The surface we are looking at belongs to ferrous iron transport protein A from Clostridia. A nanobody covers a patch made of several strands, a connecting loop and a helical face rich in greasy side chains.

The target: MPLSMVNAGQEVILKKINWGPKMKKRLQDMGLTPGVKLSVISSNTNGAFIINVRGSRLVLGGVVTQQILVDVA

The starting nanobody: QVQLQESGGGLVQAGGSLRLSCTASGRTSSIFLMGWFRQAPGKDREFVAAIVWSGGFTDNAGSVKGRFTISRDNAKNTVYLQMNSLKPEDTAVYYCAADVDGVVRLYDDHDYWGQGTQVTVSS

Residues are numbered sequentially along each chain, without antibody numbering conventions. Every structure and effect here comes from prediction rather than measurement, and real binding may differ.

At the start, the binder's CDR3 pairs backbone to backbone with target Arg57, Val59 and Gly61, and reaches across to the helical face. CDR1 rests on the same strand, while CDR2 covers the region from target Ser42 to Ile50. Each mutant is compared with the working design, the best one so far.

We begin in CDR3, with threonine in place of Leu106 and alanine in place of Tyr107. The pair is expected to weaken binding greatly. Both original side chains lie against target Arg57, and the leucine also touches Val59. The mutant has no reliable predicted pose. Smaller side chains may leave the strand too bare, though we cannot say which swap matters more.

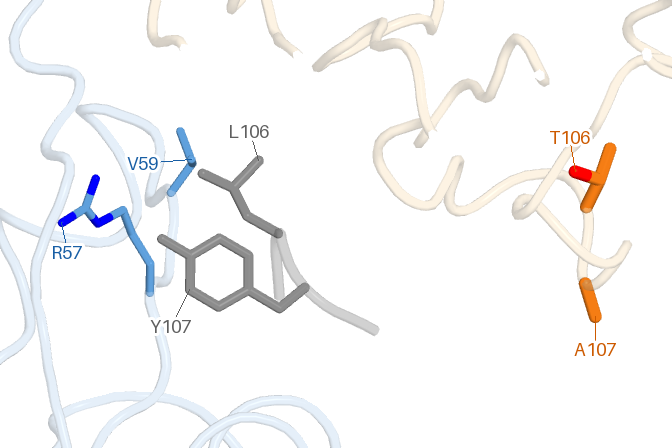
Threonine and alanine in place of Leu106 and Tyr107, overlaid on the earlier pose by target Arg57 and Val59, with old side chains gray, new ones orange and target residues blue. The close-ups each come from a single predicted structure, whose polar contacts are dashed; the text counts only contacts that most of the models share.

Now take threonine in place of Asp101 and isoleucine in place of Leu106. This complex is likely about as tight as the working design's. Threonine still touches target Arg26, without aspartate's salt bridge. Isoleucine keeps the packing on target Arg57 and Val59 but loses the backbone hydrogen bond. Nearby contacts come and go, and we keep the starting sequence.

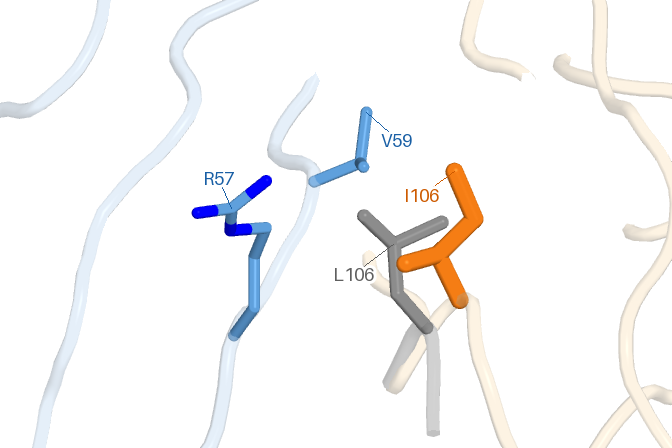
Isoleucine in place of Leu106, beside target Arg57 and Val59.

With serine in place of Phe32 in CDR1 and aspartate in place of Val103 in CDR3, predicted binding falls steeply. The phenylalanine covers target Val59 and Gly61, while the valine nestles among target Leu27, Met30, Leu60 and Val64. The mutant cannot be placed with confidence. Losing a ring and putting a charge among greasy side chains are both plausible causes.

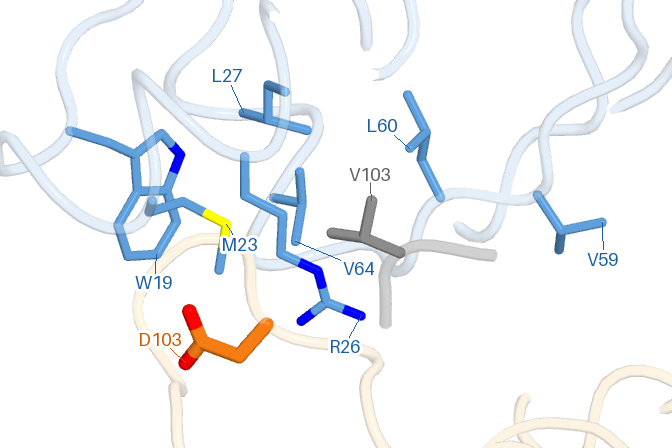
Aspartate in place of Val103, overlaid on the earlier pose near target Met23, Arg26, Leu27, Leu60 and Val64.

Histidine in place of Gly102, in CDR3, is predicted to benefit binding. Glycine offers only a backbone hydrogen bond to target Gly61. Histidine keeps that bond and also packs against Gly61, whose lack of a side chain may let a ring come close. Binder Phe32 gains contact with target Ala48, and binder Val103 with target Arg26. This becomes the working design.

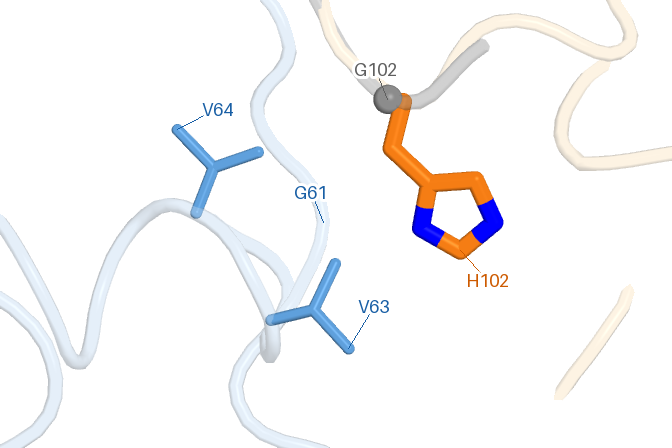
Histidine in place of Gly102, near target Gly61, Val63 and Val64.

Methionine in place of Leu106 is expected to weaken binding. It preserves leucine's contacts with target Arg57 and Val59 and even reaches Ile50, although binder Phe32 loses target Ala48. The contacts do not readily explain the setback; perhaps the more flexible chain costs more to hold still. Leucine stays.

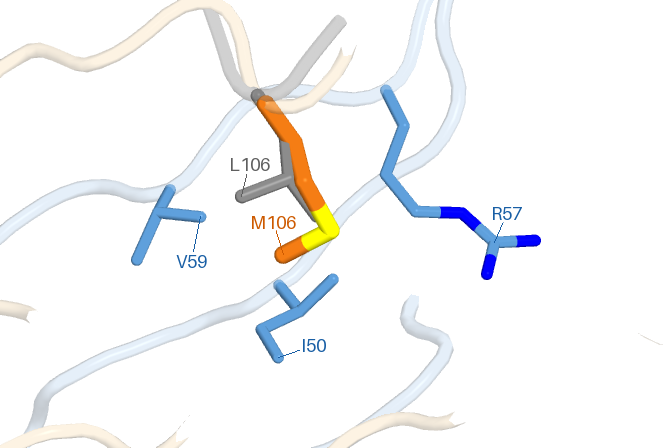
Methionine in place of Leu106, with target Ile50, Arg57 and Val59.

The mutant bearing asparagine in place of Asp101 likely binds much as the working design does. The salt bridge to target Arg26 becomes a neutral hydrogen bond, and a little packing elsewhere goes. As with threonine earlier, the negative charge seems dispensable, but removing it gains nothing, so aspartate remains.

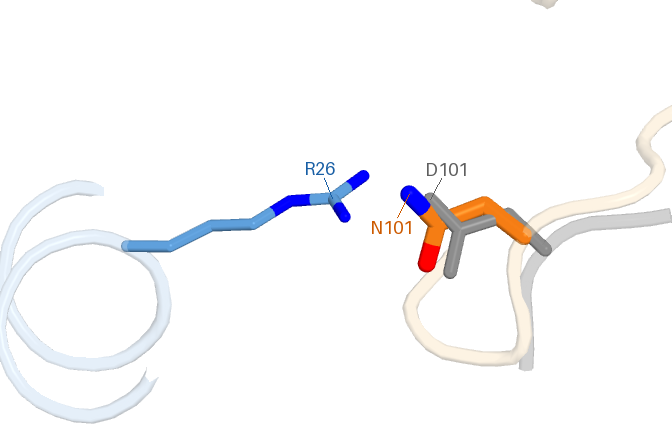
Asparagine in place of Asp101, next to target Arg26.

With alanine in place of His102, modelled binding drops sharply. The backbone bond to target Gly61 survives, but the packing disappears and the nanobody shifts on the target. Losing the ring may be only part of the story, since glycine holds a pose here with no side chain at all.

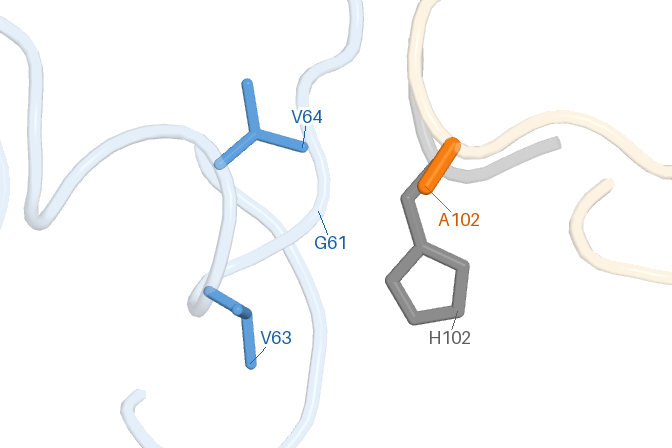
Alanine in place of His102, near target Gly61, Val63 and Val64.

Proline in place of Gly55 in CDR2, together with tyrosine in place of Asp101, is predicted to harm binding. The glycine grazes target Asn44 and Asn46, whereas proline makes no consistent contact. Tyrosine trades the salt bridge for a glancing touch on target Arg26, and binder Phe32, Phe57 and Val103 each lose some packing. A stiffened loop or a bulky ring could be responsible, and we keep neither.

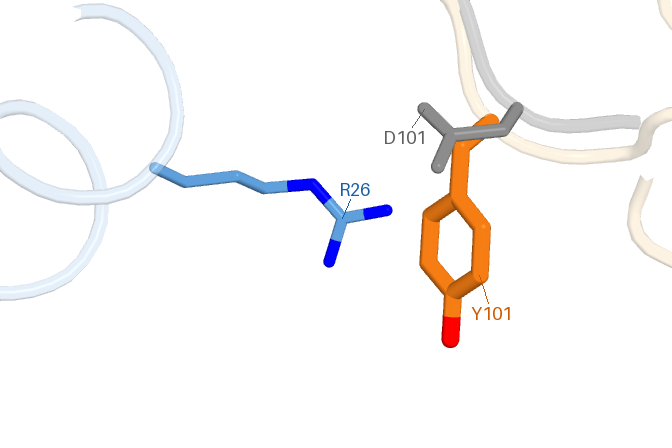
Tyrosine in place of Asp101, next to target Arg26.

Glutamine in place of Ser54, in CDR2, is expected to leave binding about as it is. Serine's hydrogen bond to target Asn46 goes, while the backbone bond to target Asn44 persists. That suggests the serine side chain contributes little in this setting. The working design is unchanged.

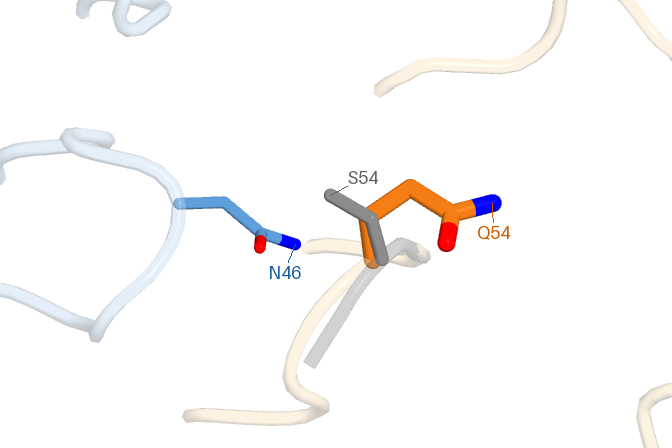
Glutamine in place of Ser54, beside target Asn46.

The complex with tyrosine in place of Phe32 is likely far looser than the working design's. Phenylalanine sits against target Ala48, Val59 and Gly61, and adding just a hydroxyl leaves no dependable pose. We can infer a snug, nonpolar site with little room for that group or no partner for it.

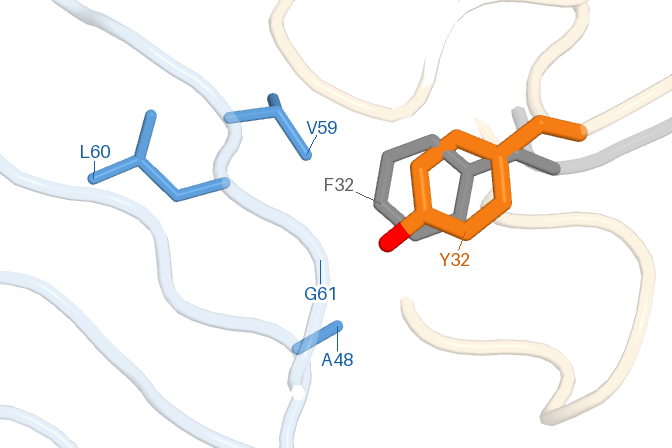
Tyrosine in place of Phe32, among target Ala48, Val59, Leu60 and Gly61.

With threonine in place of His102 and phenylalanine in place of Tyr107, predicted binding falls a long way. The mutant removes the ring lying on target Gly61 and the hydroxyl from the ring lying on target Arg57, and its position becomes uncertain. The alanine result makes binder position 102 a suspect, but the two effects cannot be separated.

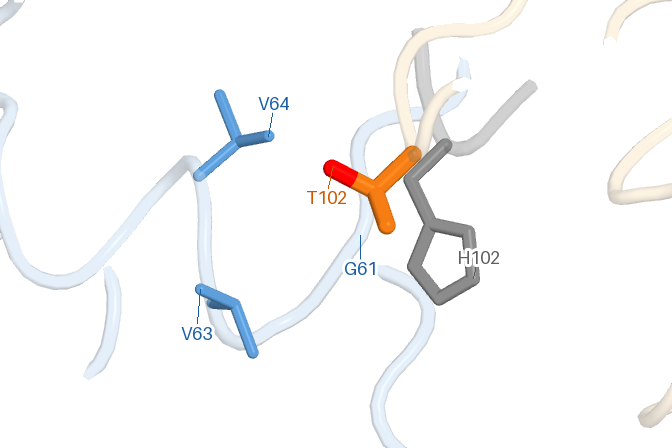
Threonine in place of His102, near target Gly61, Val63 and Val64.

Leucine in place of His102 is computed to be very harmful to binding. Histidine bonds to and packs on target Gly61, while the leucine mutant finds no convincing pose. So bulk alone is not enough. Histidine's flat shape or its polarity may be what suits this spot, and it stays.

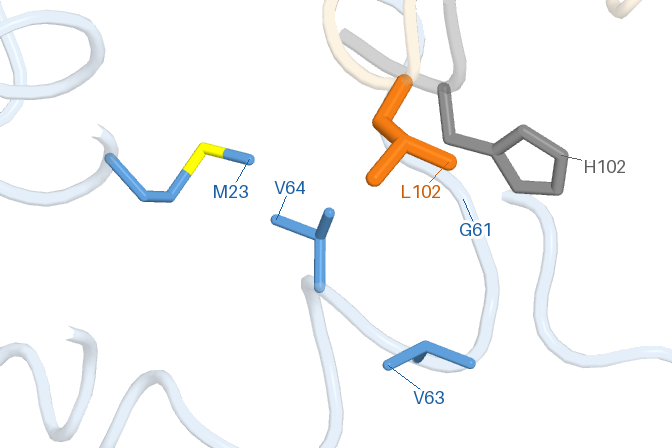
Leucine in place of His102, with target Met23, Gly61, Val63 and Val64.

Glutamine in place of Phe57, in CDR2, is expected to improve binding. The ring lies across target Ser42, Ser43, Asn44 and Ile50, a mostly polar surface. Glutamine still packs on Ser43 and Asn44, and adds hydrogen bonds to Asn44 and the backbone of target Ala48. Binder Val52 also meets Ala48, and the backbone of binder Gly55 bonds to Asn44. An amide appears to satisfy polar groups that a ring merely covers. We carry this swap forward.

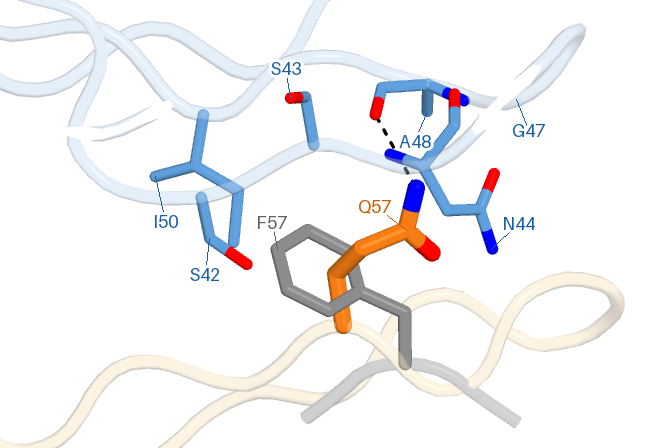
Glutamine in place of Phe57, with target Ser42, Ser43, Asn44, Ala48 and Ile50.

The complex bearing serine in place of Gly55 and isoleucine in place of Val103 is likely tighter than the working design's. Serine packs on target Asn44 where glycine made a backbone bond. Isoleucine touches the same target residues as valine, Met23, Arg26, Leu27, Met30, Leu60 and Val64, and may fill that pocket better, though the backbone bond to Arg26 goes. CDR2 also resettles: Val52 reaches target Gly47, Ser54 bonds to the backbone of target Asn46, and Gln57 bonds to target Ser42, while some packing elsewhere is lost. We cannot divide the credit, and both swaps join the working design.

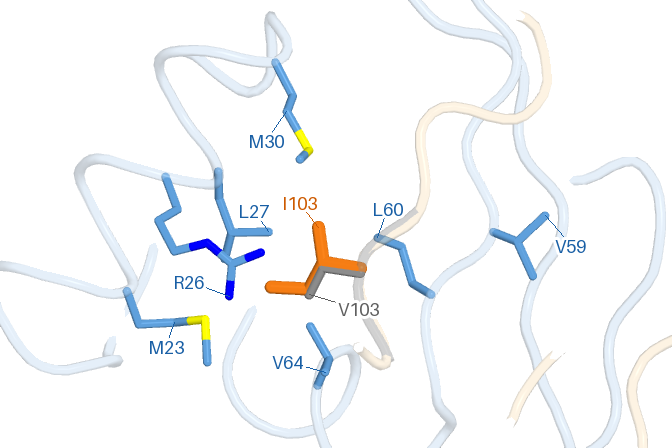
Isoleucine in place of Val103, among target Met23, Arg26, Leu27, Met30, Leu60 and Val64.

With leucine in place of Gln57, modelled binding falls markedly. Leucine packs on target Ser42, Ser43, Ala48 and Ile50, but cannot make glutamine's hydrogen bonds. Binder Val52 and Ser54 also lose their new contacts, and packing regained by binder Leu33 and Asp59 does not compensate. Like the comparison with phenylalanine, this points to a preference for hydrogen bonding here.

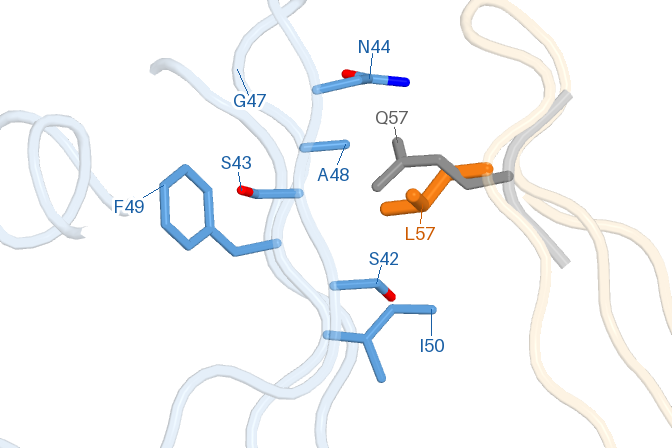
Leucine in place of Gln57, with target Ser42, Ser43, Asn44, Ala48 and Ile50.

Tyrosine in place of Phe32, combined with asparagine in place of Ser55, is predicted to damage binding severely. Tyrosine only brushes the target residues that phenylalanine packs against, and asparagine loosens serine's contact with target Asn44. Since tyrosine fares so poorly alone, it could account for the loss, leaving asparagine's effect unclear. Neither is kept.

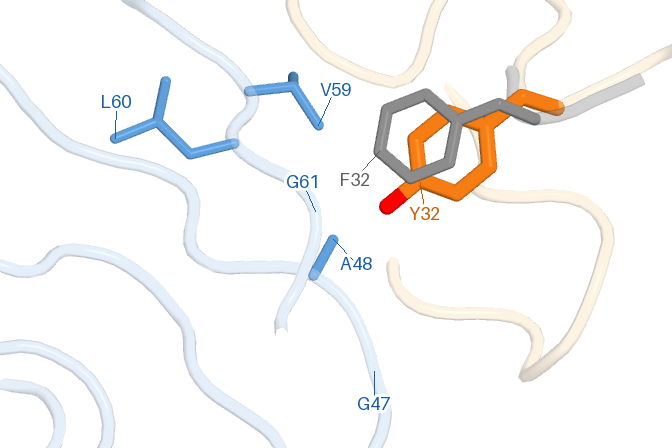
Tyrosine in place of Phe32, near target Gly47, Ala48, Val59, Leu60 and Gly61.

The best design overall therefore carries Ser55, Gln57, His102 and Ile103. It has a confidently modelled interface and is predicted to bind far better than the starting nanobody.

Its sequence: QVQLQESGGGLVQAGGSLRLSCTASGRTSSIFLMGWFRQAPGKDREFVAAIVWSSGQTDNAGSVKGRFTISRDNAKNTVYLQMNSLKPEDTAVYYCAADVDHIVRLYDDHDYWGQGTQVTVSS

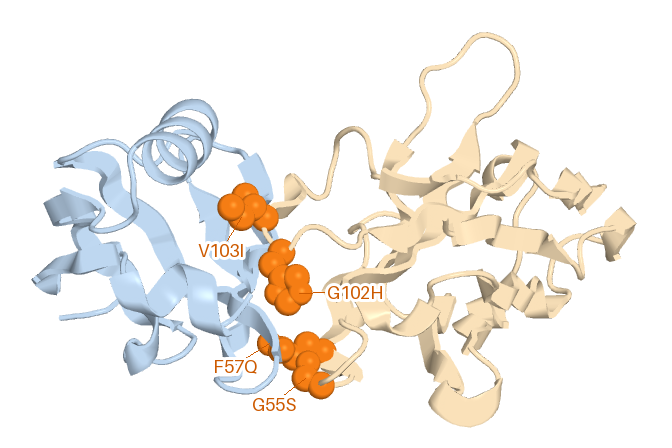
The final complex, with the target pale blue, the binder pale orange and the changed side chains as orange spheres.

So what does this target want? The predictions favor a CDR3 paired along the strand from target Arg57 to Gly61, with histidine at binder position 102 and a branched, greasy side chain at 103 in the helical pocket. They favor phenylalanine at binder position 32, and a hydrogen-bonding side chain, glutamine, at 57 against the polar patch around target Ser42 and Asn44. Serine at binder position 55 belongs to the best combination, though it is never tested alone. Leucine or perhaps isoleucine suits binder position 106, beside the retained Tyr107, while positions 54 and 101 accept some polar alternatives.

The predictions argue against tyrosine at binder position 32, greasy side chains at 57, alanine or leucine at 102, and methionine at 106. With less certainty, because those swaps come in pairs, they also discourage a charge at 103 and trimming 106 and 107 together.